Engineer: An aromatic phenylalanine sits in the largely helical site on our target, a DUF2019 domain-containing protein from Eubacteriales.

The target sequence is: MSDINAIILEFVDASINNGIAQENGNSNQANKFYRVIQKKIKWLNEHGEICNPIFLKLLHHENDYVRYYTACALLHAKNNDALDTLLALTEKKGLVGFSSKMTIKEYKEGNI

The starting binder, a 119-residue nanobody, is: QVQLQESGGGLVQSGGSLRLSCAASRNTLIIARMGWYRQAPGNQRELVASIIGDVSTNYVDSVKGRFTISRDIAENTVYLQMNSLNPEDTAVYYCKGMGFSPFSFKDYWGKGTQVTVSS

A model of the two together, with the target as the first chain:
Amino acid sequence: MSDINAIILEFVDASINNGIAQENGNSNQANKFYRVIQKKIKWLNEHGEICNPIFLKLLHHENDYVRYYTACALLHAKNNDALDTLLALTEKKGLVGFSSKMTIKEYKEGNI
Amino acid sequence: QVQLQESGGGLVQSGGSLRLSCAASRNTLIIARMGWYRQAPGNQRELVASIIGDVSTNYVDSVKGRFTISRDIAENTVYLQMNSLNPEDTAVYYCKGMGFSPFSFKDYWGKGTQVTVSS
């Protein structure tokens, strides 16, 4: 329980900072935080926690990048809310909306 | 491999206009942020304009109202319309994209196109 809370806090922090780095055009910082995001998702999968309710609640987080990365992590877990979250995010202007549109396109084409 | 190719540079008189184009060679890569940079001799490369998606634009103050960045996502192309050019705009103009390549965010640069504004 305490381990998952720490994992989720770190995932949230990294998702927010990845979003900031992307919007600022800082690919080095974006990659730094992206590696953290992927490491935390890997931990959740390896420990059978990817569908833990604490993680699933992040689909409704106030930060759009947290919502985006949570939805991406859940696409392959057959979670119906993940795709709905990406669809809702496509209405956002700027990077997160664009990324959501492209992610949905690639998912439907079988490329991810 | 993504390649960015600029076109539309050249020589123009002060007060004139040019339209730069930058095409990305690979349309399956997610390139979310694109922009134009310029470098005059002896200066650092500086941002001129950037666009996220096809609507969220940003400009350096010296070009506001004169330059317009736009993007055709379907054609994977970004444009820079440059109006009311003056000799201080003389530089090599570079296209930049920041995109997601498998497992990383990467910067992609074009080779540059020369813009020369005569007085």
């Amino acid at each position: 329980m305490s381990d998952i809370n720490a994992i989720i806090l770190e995932f949230v922090d990294a998702s927010i900072n990845n979003g900031i780095a992307q919007e600022n055009g800082n690919s080095n910082q974006a990659n730094k935080f992206y590696r953290v995001i992927q490491k935390k998702i890997k931990w959740l999968n390896e420990h059978g926690e990817i569908c833990n309710p604490i993680f699933l609640k992040l689909l409704h987080h106030e930060n759009d990048y947290v919502r985006y990365y949570t939805a991406c992590a859940l696409l392959h877990a057959k979670n119906n809310d993940a795709l709905d979250t990406l669809l809702a995010l496509t209405e956002k202007k700027g990077l997160v909306g664009f990324s959501s549109k492209m992610t949905i396109k690639e998912y439907k084409e079988g490329n991810i | 491999q993504v390649q960015l190719q600029e076109s539309g540079g050249g020589l123009v008189q002060s007060g004139g206009s040019l339209r730069l184009s930058c095409a990305a060679s690979r349309n399956t890569l997610i390139i979310a942020r694109m922009g134009w940079y310029r470098q005059a001799p002896g200066n650092q490369r500086e941002l001129v304009a950037s666009i996220i998606g096809d609507v969220s634009t940003n400009y350096v103050d010296s070009v506001k109202g004169r330059f317009t960045i736009s993007r055709d996502i379907a054609e994977n192309t970004v444009y820079l319309q440059m109006n009311s050019l003056n000799p201080e705009d003389t530089a090599v103009y570079y296209c930049k994209g920041m995109g997601f390549s498998p497992f990383s965010f990467k910067d992609y640069w074009g080779k540059g196109t020369q813009v020369t504004v005569s007085s």

Numbering runs sequentially along each chain, without an antibody scheme. Each mutant is compared with its parent, the best design so far.

Analyst: Every structure and every effect of an edit is inferred from computational prediction, not measured.

Engineer: The starting binder has no reliable pose, so its contacts are unknown. Explain what T28I in CDR1 and G53D in CDR2 together do to predicted binding.

Analyst: They leave predicted binding about unchanged, and the parent stays. Ile28 finds no steady contact, while Asp53 rests against target Phe98 and forms a salt bridge with target Lys101.

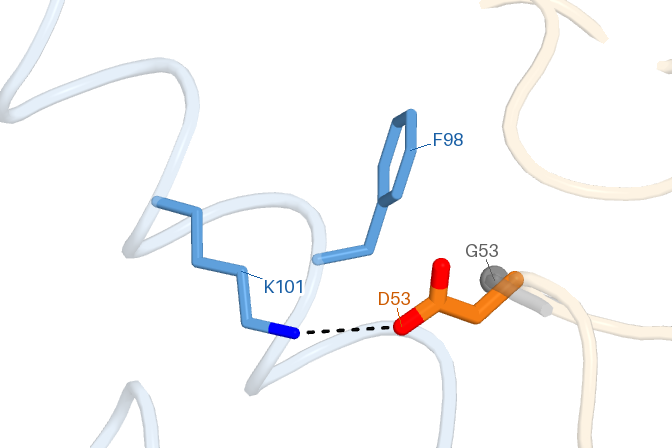
G53D, with the old residue in gray, the new side chain in orange, and target Phe98 and Lys101 in blue. These views use one predicted model apiece and draw its polar contacts as dashes; the text goes by what most predictions agree on, which may be fewer bonds.

Engineer: Is the target expected to be bound less tightly after S104L in CDR3?

Analyst: No, about equally tightly in the prediction, so the edit is not kept. Leucine adds hydrophobic surface, but the binder's placement remains uncertain.

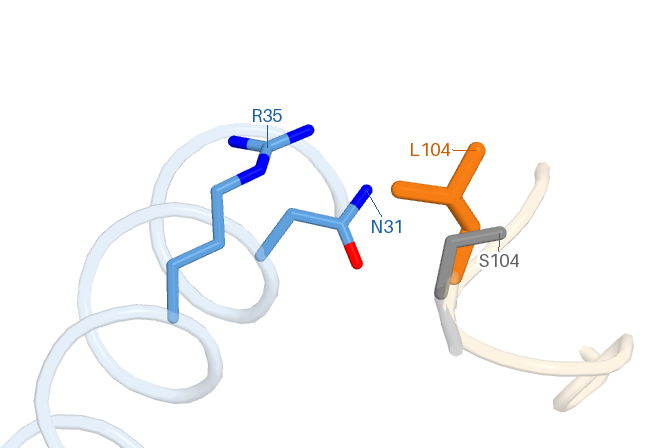
S104L beside target Asn31 and Arg35.

Engineer: Do A32R and R33K, both in CDR1, bring about stronger predicted binding than the parent's?

Analyst: No, predicted binding weakens. One edit adds bulk and charge, and the other trades a guanidinium group for an amine. Without a dependable pose, neither can be singled out.

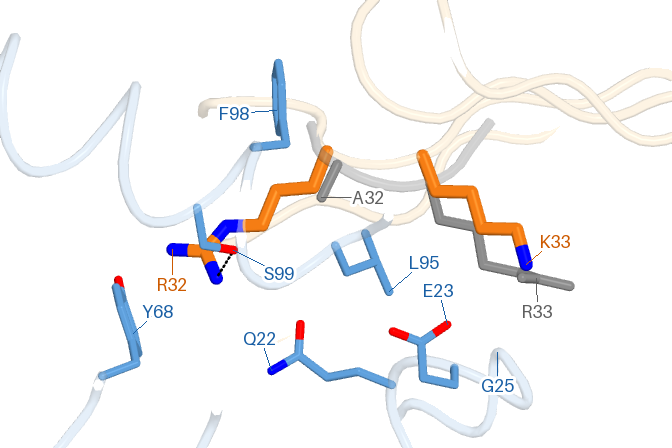
A32R and R33K, with target residues including Gln22, Glu23, Leu95 and Phe98.

Engineer: Is modelled binding impaired by F103I with F105Y in CDR3?

Analyst: Yes, it is predicted to be impaired. One aromatic ring is removed and the other gains a hydroxyl, but there are no trustworthy contacts to explain the loss.

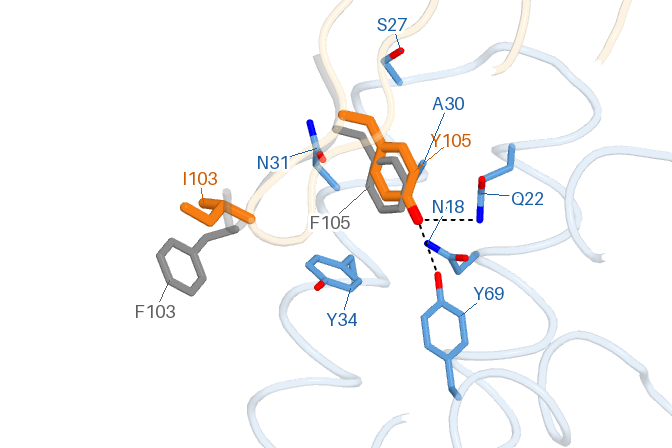
F103I and F105Y near target Gln22, Ser27, Asn31 and Tyr34.

Engineer: Explain what A32V with F105T does in the model.

Analyst: The pair impairs predicted binding. Both new side chains are beta-branched, and position 105 loses its ring. The pose is still unresolved, so the cause is too.

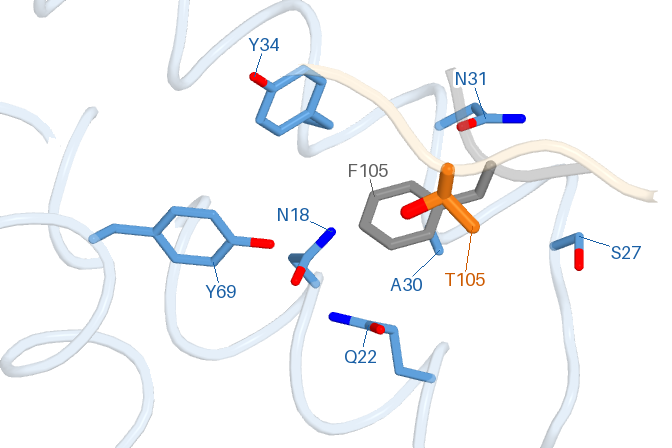
F105T near target Gln22, Ser27 and Asn31.

Engineer: Is the target predicted to be held less tightly after G53D alone?

Analyst: No, more tightly in the model, and this mutant becomes the parent. Asp53 forms a salt bridge with target Lys101, which plausibly anchors CDR2. The same edit gives no gain alongside T28I, suggesting that Ile28 offsets the benefit.

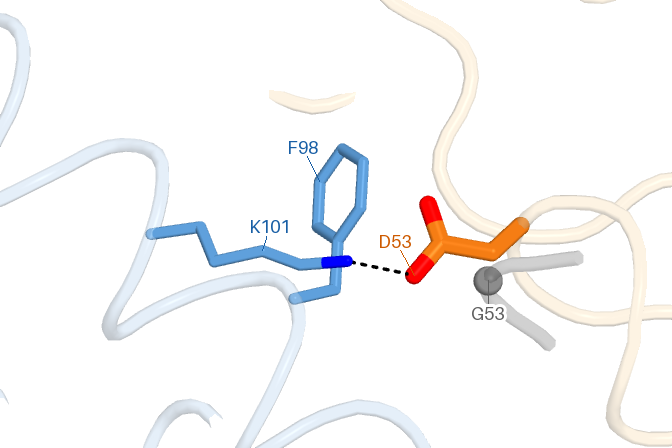
G53D beside target Phe98 and Lys101.

Engineer: In this parent, binder Phe103 lies against target Tyr34 and Cys72. Does F103W bring about stronger computed binding?

Analyst: No, computed binding weakens, and the binder can no longer be placed reliably. The larger indole may not fit where the phenyl ring does.

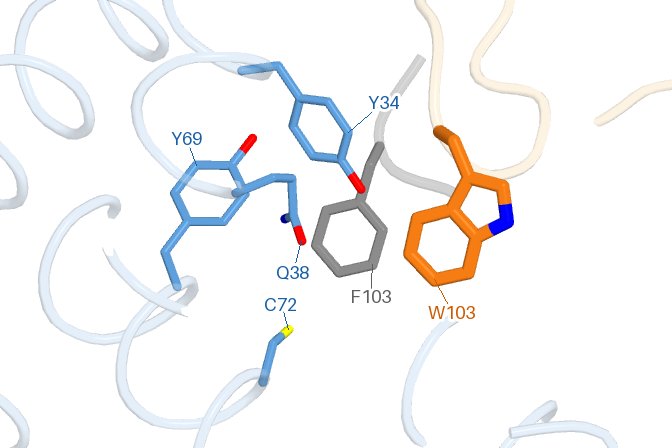
F103W among target Tyr34, Gln38, Tyr69 and Cys72.

Engineer: In CDR3, Pro102 grazes target Glu106, and Asp107 hydrogen-bonds to target Ser27. Is predicted binding impaired by P102T with D107L?

Analyst: Yes, the predicted impairment is severe, and no clear pose remains. Leucine's side chain cannot make that hydrogen bond, and losing proline may loosen the loop. Either could be responsible.

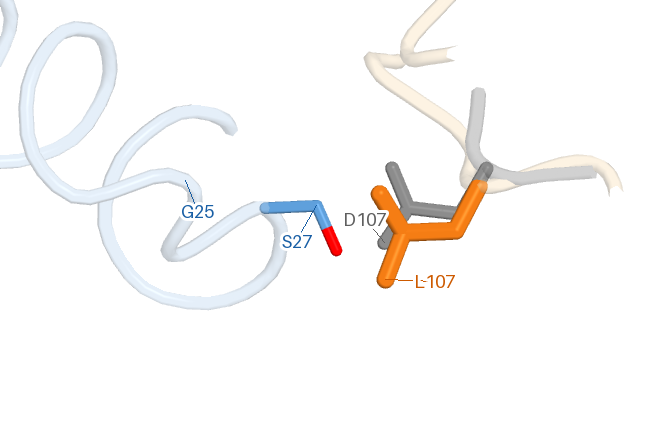
D107L beside target Gly25 and Ser27.

Engineer: Explain what D107S does by itself, replacing that same partner of target Ser27.

Analyst: It impairs modelled binding and leaves the pose uncertain. Serine can hydrogen-bond, but it probably lacks the reach or the charge that aspartate supplies.

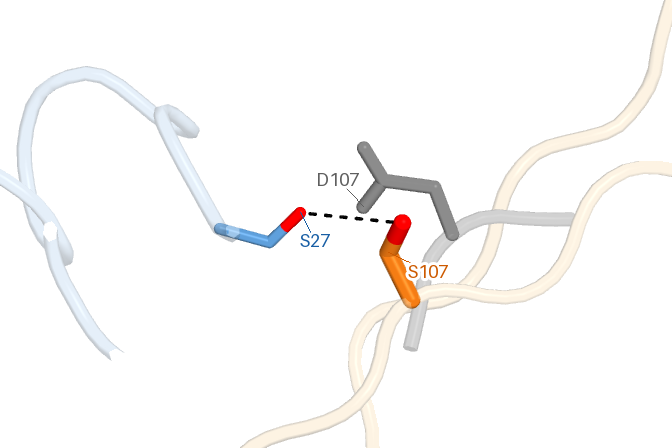
D107S beside target Ser27.

Engineer: Binder Asp53 pairs with target Lys101. Should we expect the target to be bound less tightly after D53N?

Analyst: Yes, less tightly by the prediction, with no settled pose. Asparagine is nearly the same size but neutral, which points to the negative charge as the useful feature.

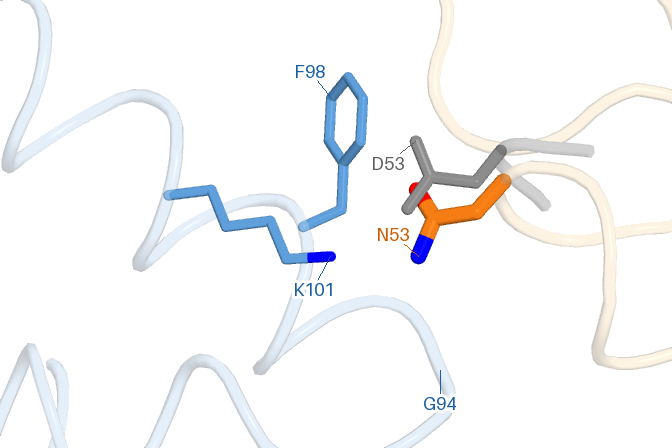
D53N near target Gly94, Phe98 and Lys101.

Engineer: Does D107E, which lengthens the acid bonded to target Ser27, bring about stronger predicted binding than the parent's?

Analyst: No, predicted binding weakens sharply, and the placement becomes unreliable. Charge alone seems insufficient here. The extra methylene may push the carboxylate out of hydrogen-bonding position.

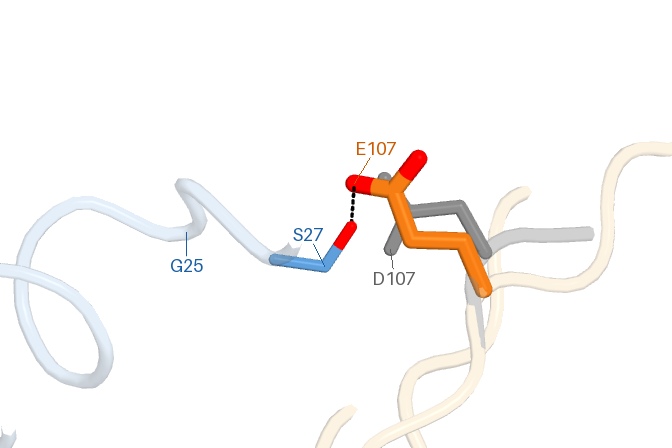
D107E beside target Gly25 and Ser27.

Engineer: Ile30 in CDR1 rests on target Phe98 and Met102, while binder Ser104 only brushes target Asn31. Is computed binding impaired by I30N with S104L?

Analyst: Not at all; it is predicted to be greatly enhanced, and both edits join Asp53 in the new parent. Leu104 packs against target Asn31 and Tyr34, while Asn30 only skims Phe98 and Met102. Elsewhere, binder Arg33 gains contact with target Leu95, and binder Phe100 with target Ser99.

Leucine against a tyrosine ring is an appealing explanation, but S104L alone makes little difference to the starting design. It may need Asp53 to anchor the binder first, or Asn30 may let the loops settle differently.

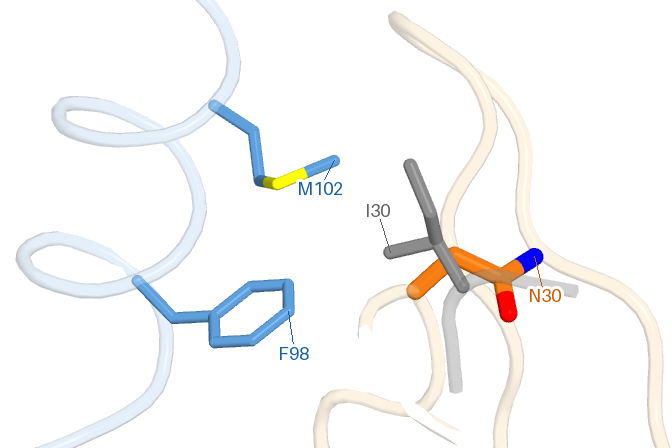
I30N beside target Phe98 and Met102.

Engineer: Binder Phe105 sits against target Gln22 and Ser27, with a backbone hydrogen bond to target Asn31. Explain what F105H does.

Analyst: It greatly impairs predicted binding, although histidine keeps those contacts and adds a hydrogen bond to Gln22. Binder Met98 shifts from target Leu95 to Gln22, and binder Arg33 loses its bond to the Gln22 backbone. A smaller, more polar ring may support the surrounding interface less well, so an added hydrogen bond need not be a net gain.

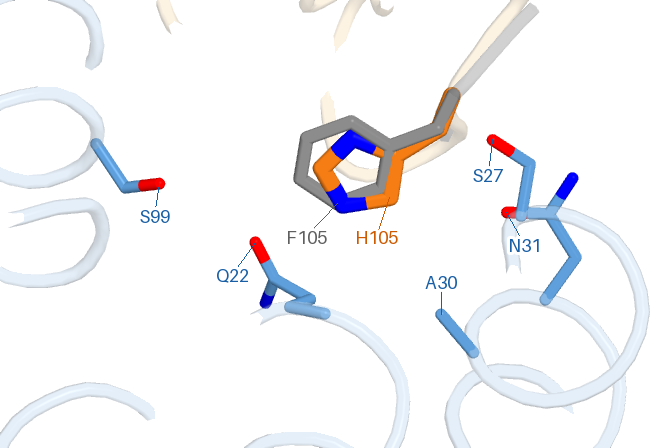
F105H near target Gln22, Ser27, Asn31 and Ser99.

Engineer: Binder Asp53 bridges to target Lys101, and binder Phe103 now contacts target Tyr34, Tyr68, Cys72 and Thr103. Is the target predicted to be bound less tightly after D53Y with F103Q?

Analyst: Yes, far less tightly in the model. Tyr53 leans on target Phe98, but the salt bridge is gone. Gln103 hydrogen-bonds to both target tyrosines yet keeps its packing only with Tyr34. Binder Met98 gains contact with target Gln22, while binder Arg33 loses its bonds to the backbone of target Gln22 and Glu23. Lost charge and lost hydrophobic packing could both contribute.

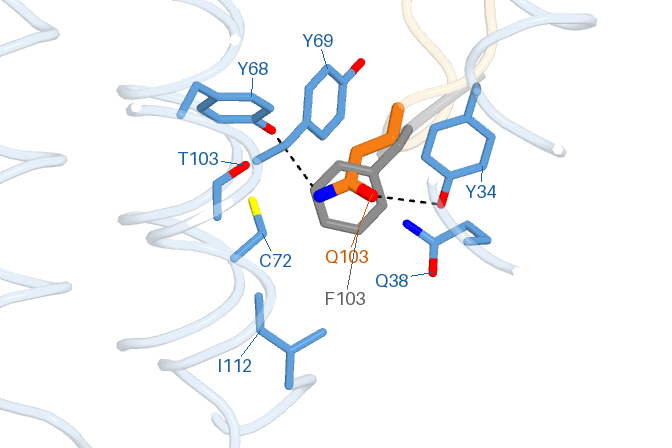
F103Q among target residues including Tyr34, Tyr68, Cys72 and Thr103.

Engineer: D53E changes the partner of target Lys101, and F105W changes the ring against target Gln22 and Ser27. Together, do they bring about stronger predicted binding?

Analyst: Yes, stronger binding is predicted, and this mutant becomes the parent. Glu53 keeps the salt bridge and also lies against target Phe98. Trp105 retains the old ring's contacts and the backbone bond, and reaches target Leu95. Binder Met98 picks up target Gln22, and binder Pro102 picks up target Met102. Each edit seems to extend the packing while preserving the chemistry, though their contributions cannot be separated.

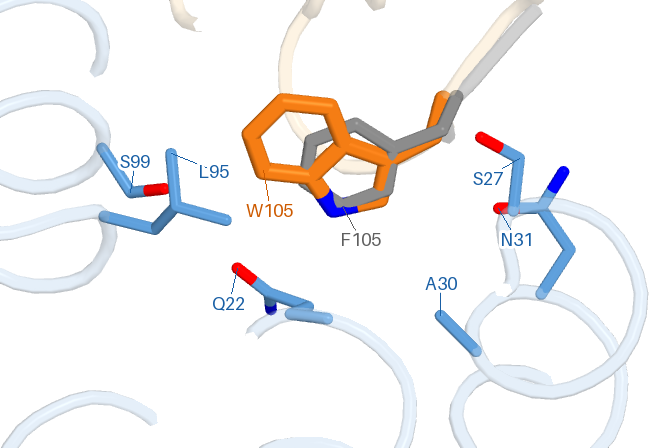
F105W near target Gln22, Ser27, Asn31 and Leu95.

Engineer: Ile52 in CDR2 covers target Gly94 and Leu95, and binder Asp107 still bonds to target Ser27. Is modelled binding impaired by I52S with D107F?

Analyst: Yes, modelled binding is heavily impaired, so the parent stays. Ser52 has no stable contact, and Phe107 touches Ser27 without the hydrogen bond. Binder Asn30 and Trp105 gain contacts, but binder Met98 leaves target Gly25, and binder Pro102 leaves target Met102. The result fits the other replacements of Asp107, although losing isoleucine's hydrophobic cover may also matter.

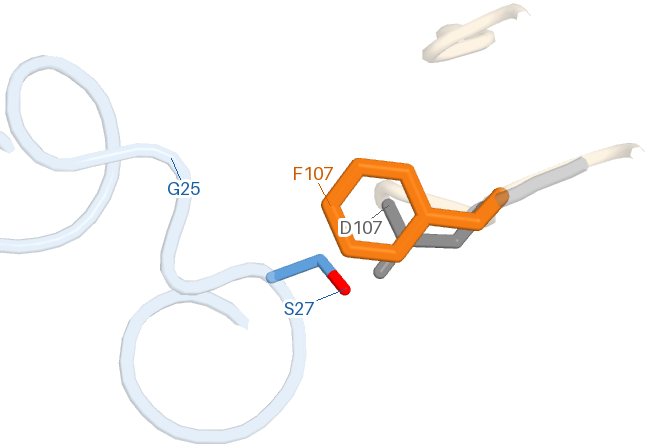
D107F beside target Gly25 and Ser27.

Engineer: Which design comes out best overall?

Analyst: The one carrying I30N, G53E, S104L and F105W. It is predicted to bind far better than the start, with a confidently modelled interface.

Its sequence is: QVQLQESGGGLVQSGGSLRLSCAASRNTLNIARMGWYRQAPGNQRELVASIIEDVSTNYVDSVKGRFTISRDIAENTVYLQMNSLNPEDTAVYYCKGMGFSPFLWKDYWGKGTQVTVSS

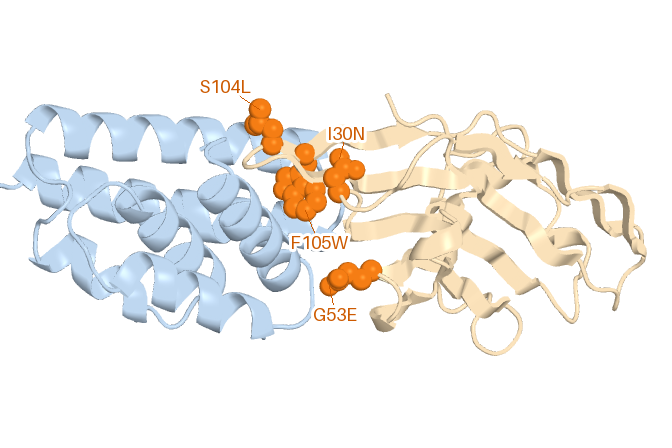
The whole final complex, with the target in pale blue, the binder in pale orange, and side chains that differ from the start as orange spheres.

Engineer: What does this target want from a binder?

Analyst: The predictions favor an acid at binder position 53, aspartate or glutamate, facing target Lys101. In CDR3 they favor a hydrophobic stretch: Phe103 against target Tyr34, Tyr68 and Cys72, Leu104 against target Asn31 and Tyr34, and a large aromatic at 105, where tryptophan spans target Gln22, Ser27 and Leu95. At 107 they favor aspartate specifically, bonded to target Ser27.

Around these, binder Ala32 and Phe100 cover target Phe98, binder Ile52 and Met98 cover target Leu95, and binder Arg33 and Lys96 hydrogen-bond to the target backbone, though no mutant isolates their roles.

The predictions argue against neutralizing position 53, enlarging Phe103 to tryptophan, putting histidine at 105, or replacing Asp107, even with another acid.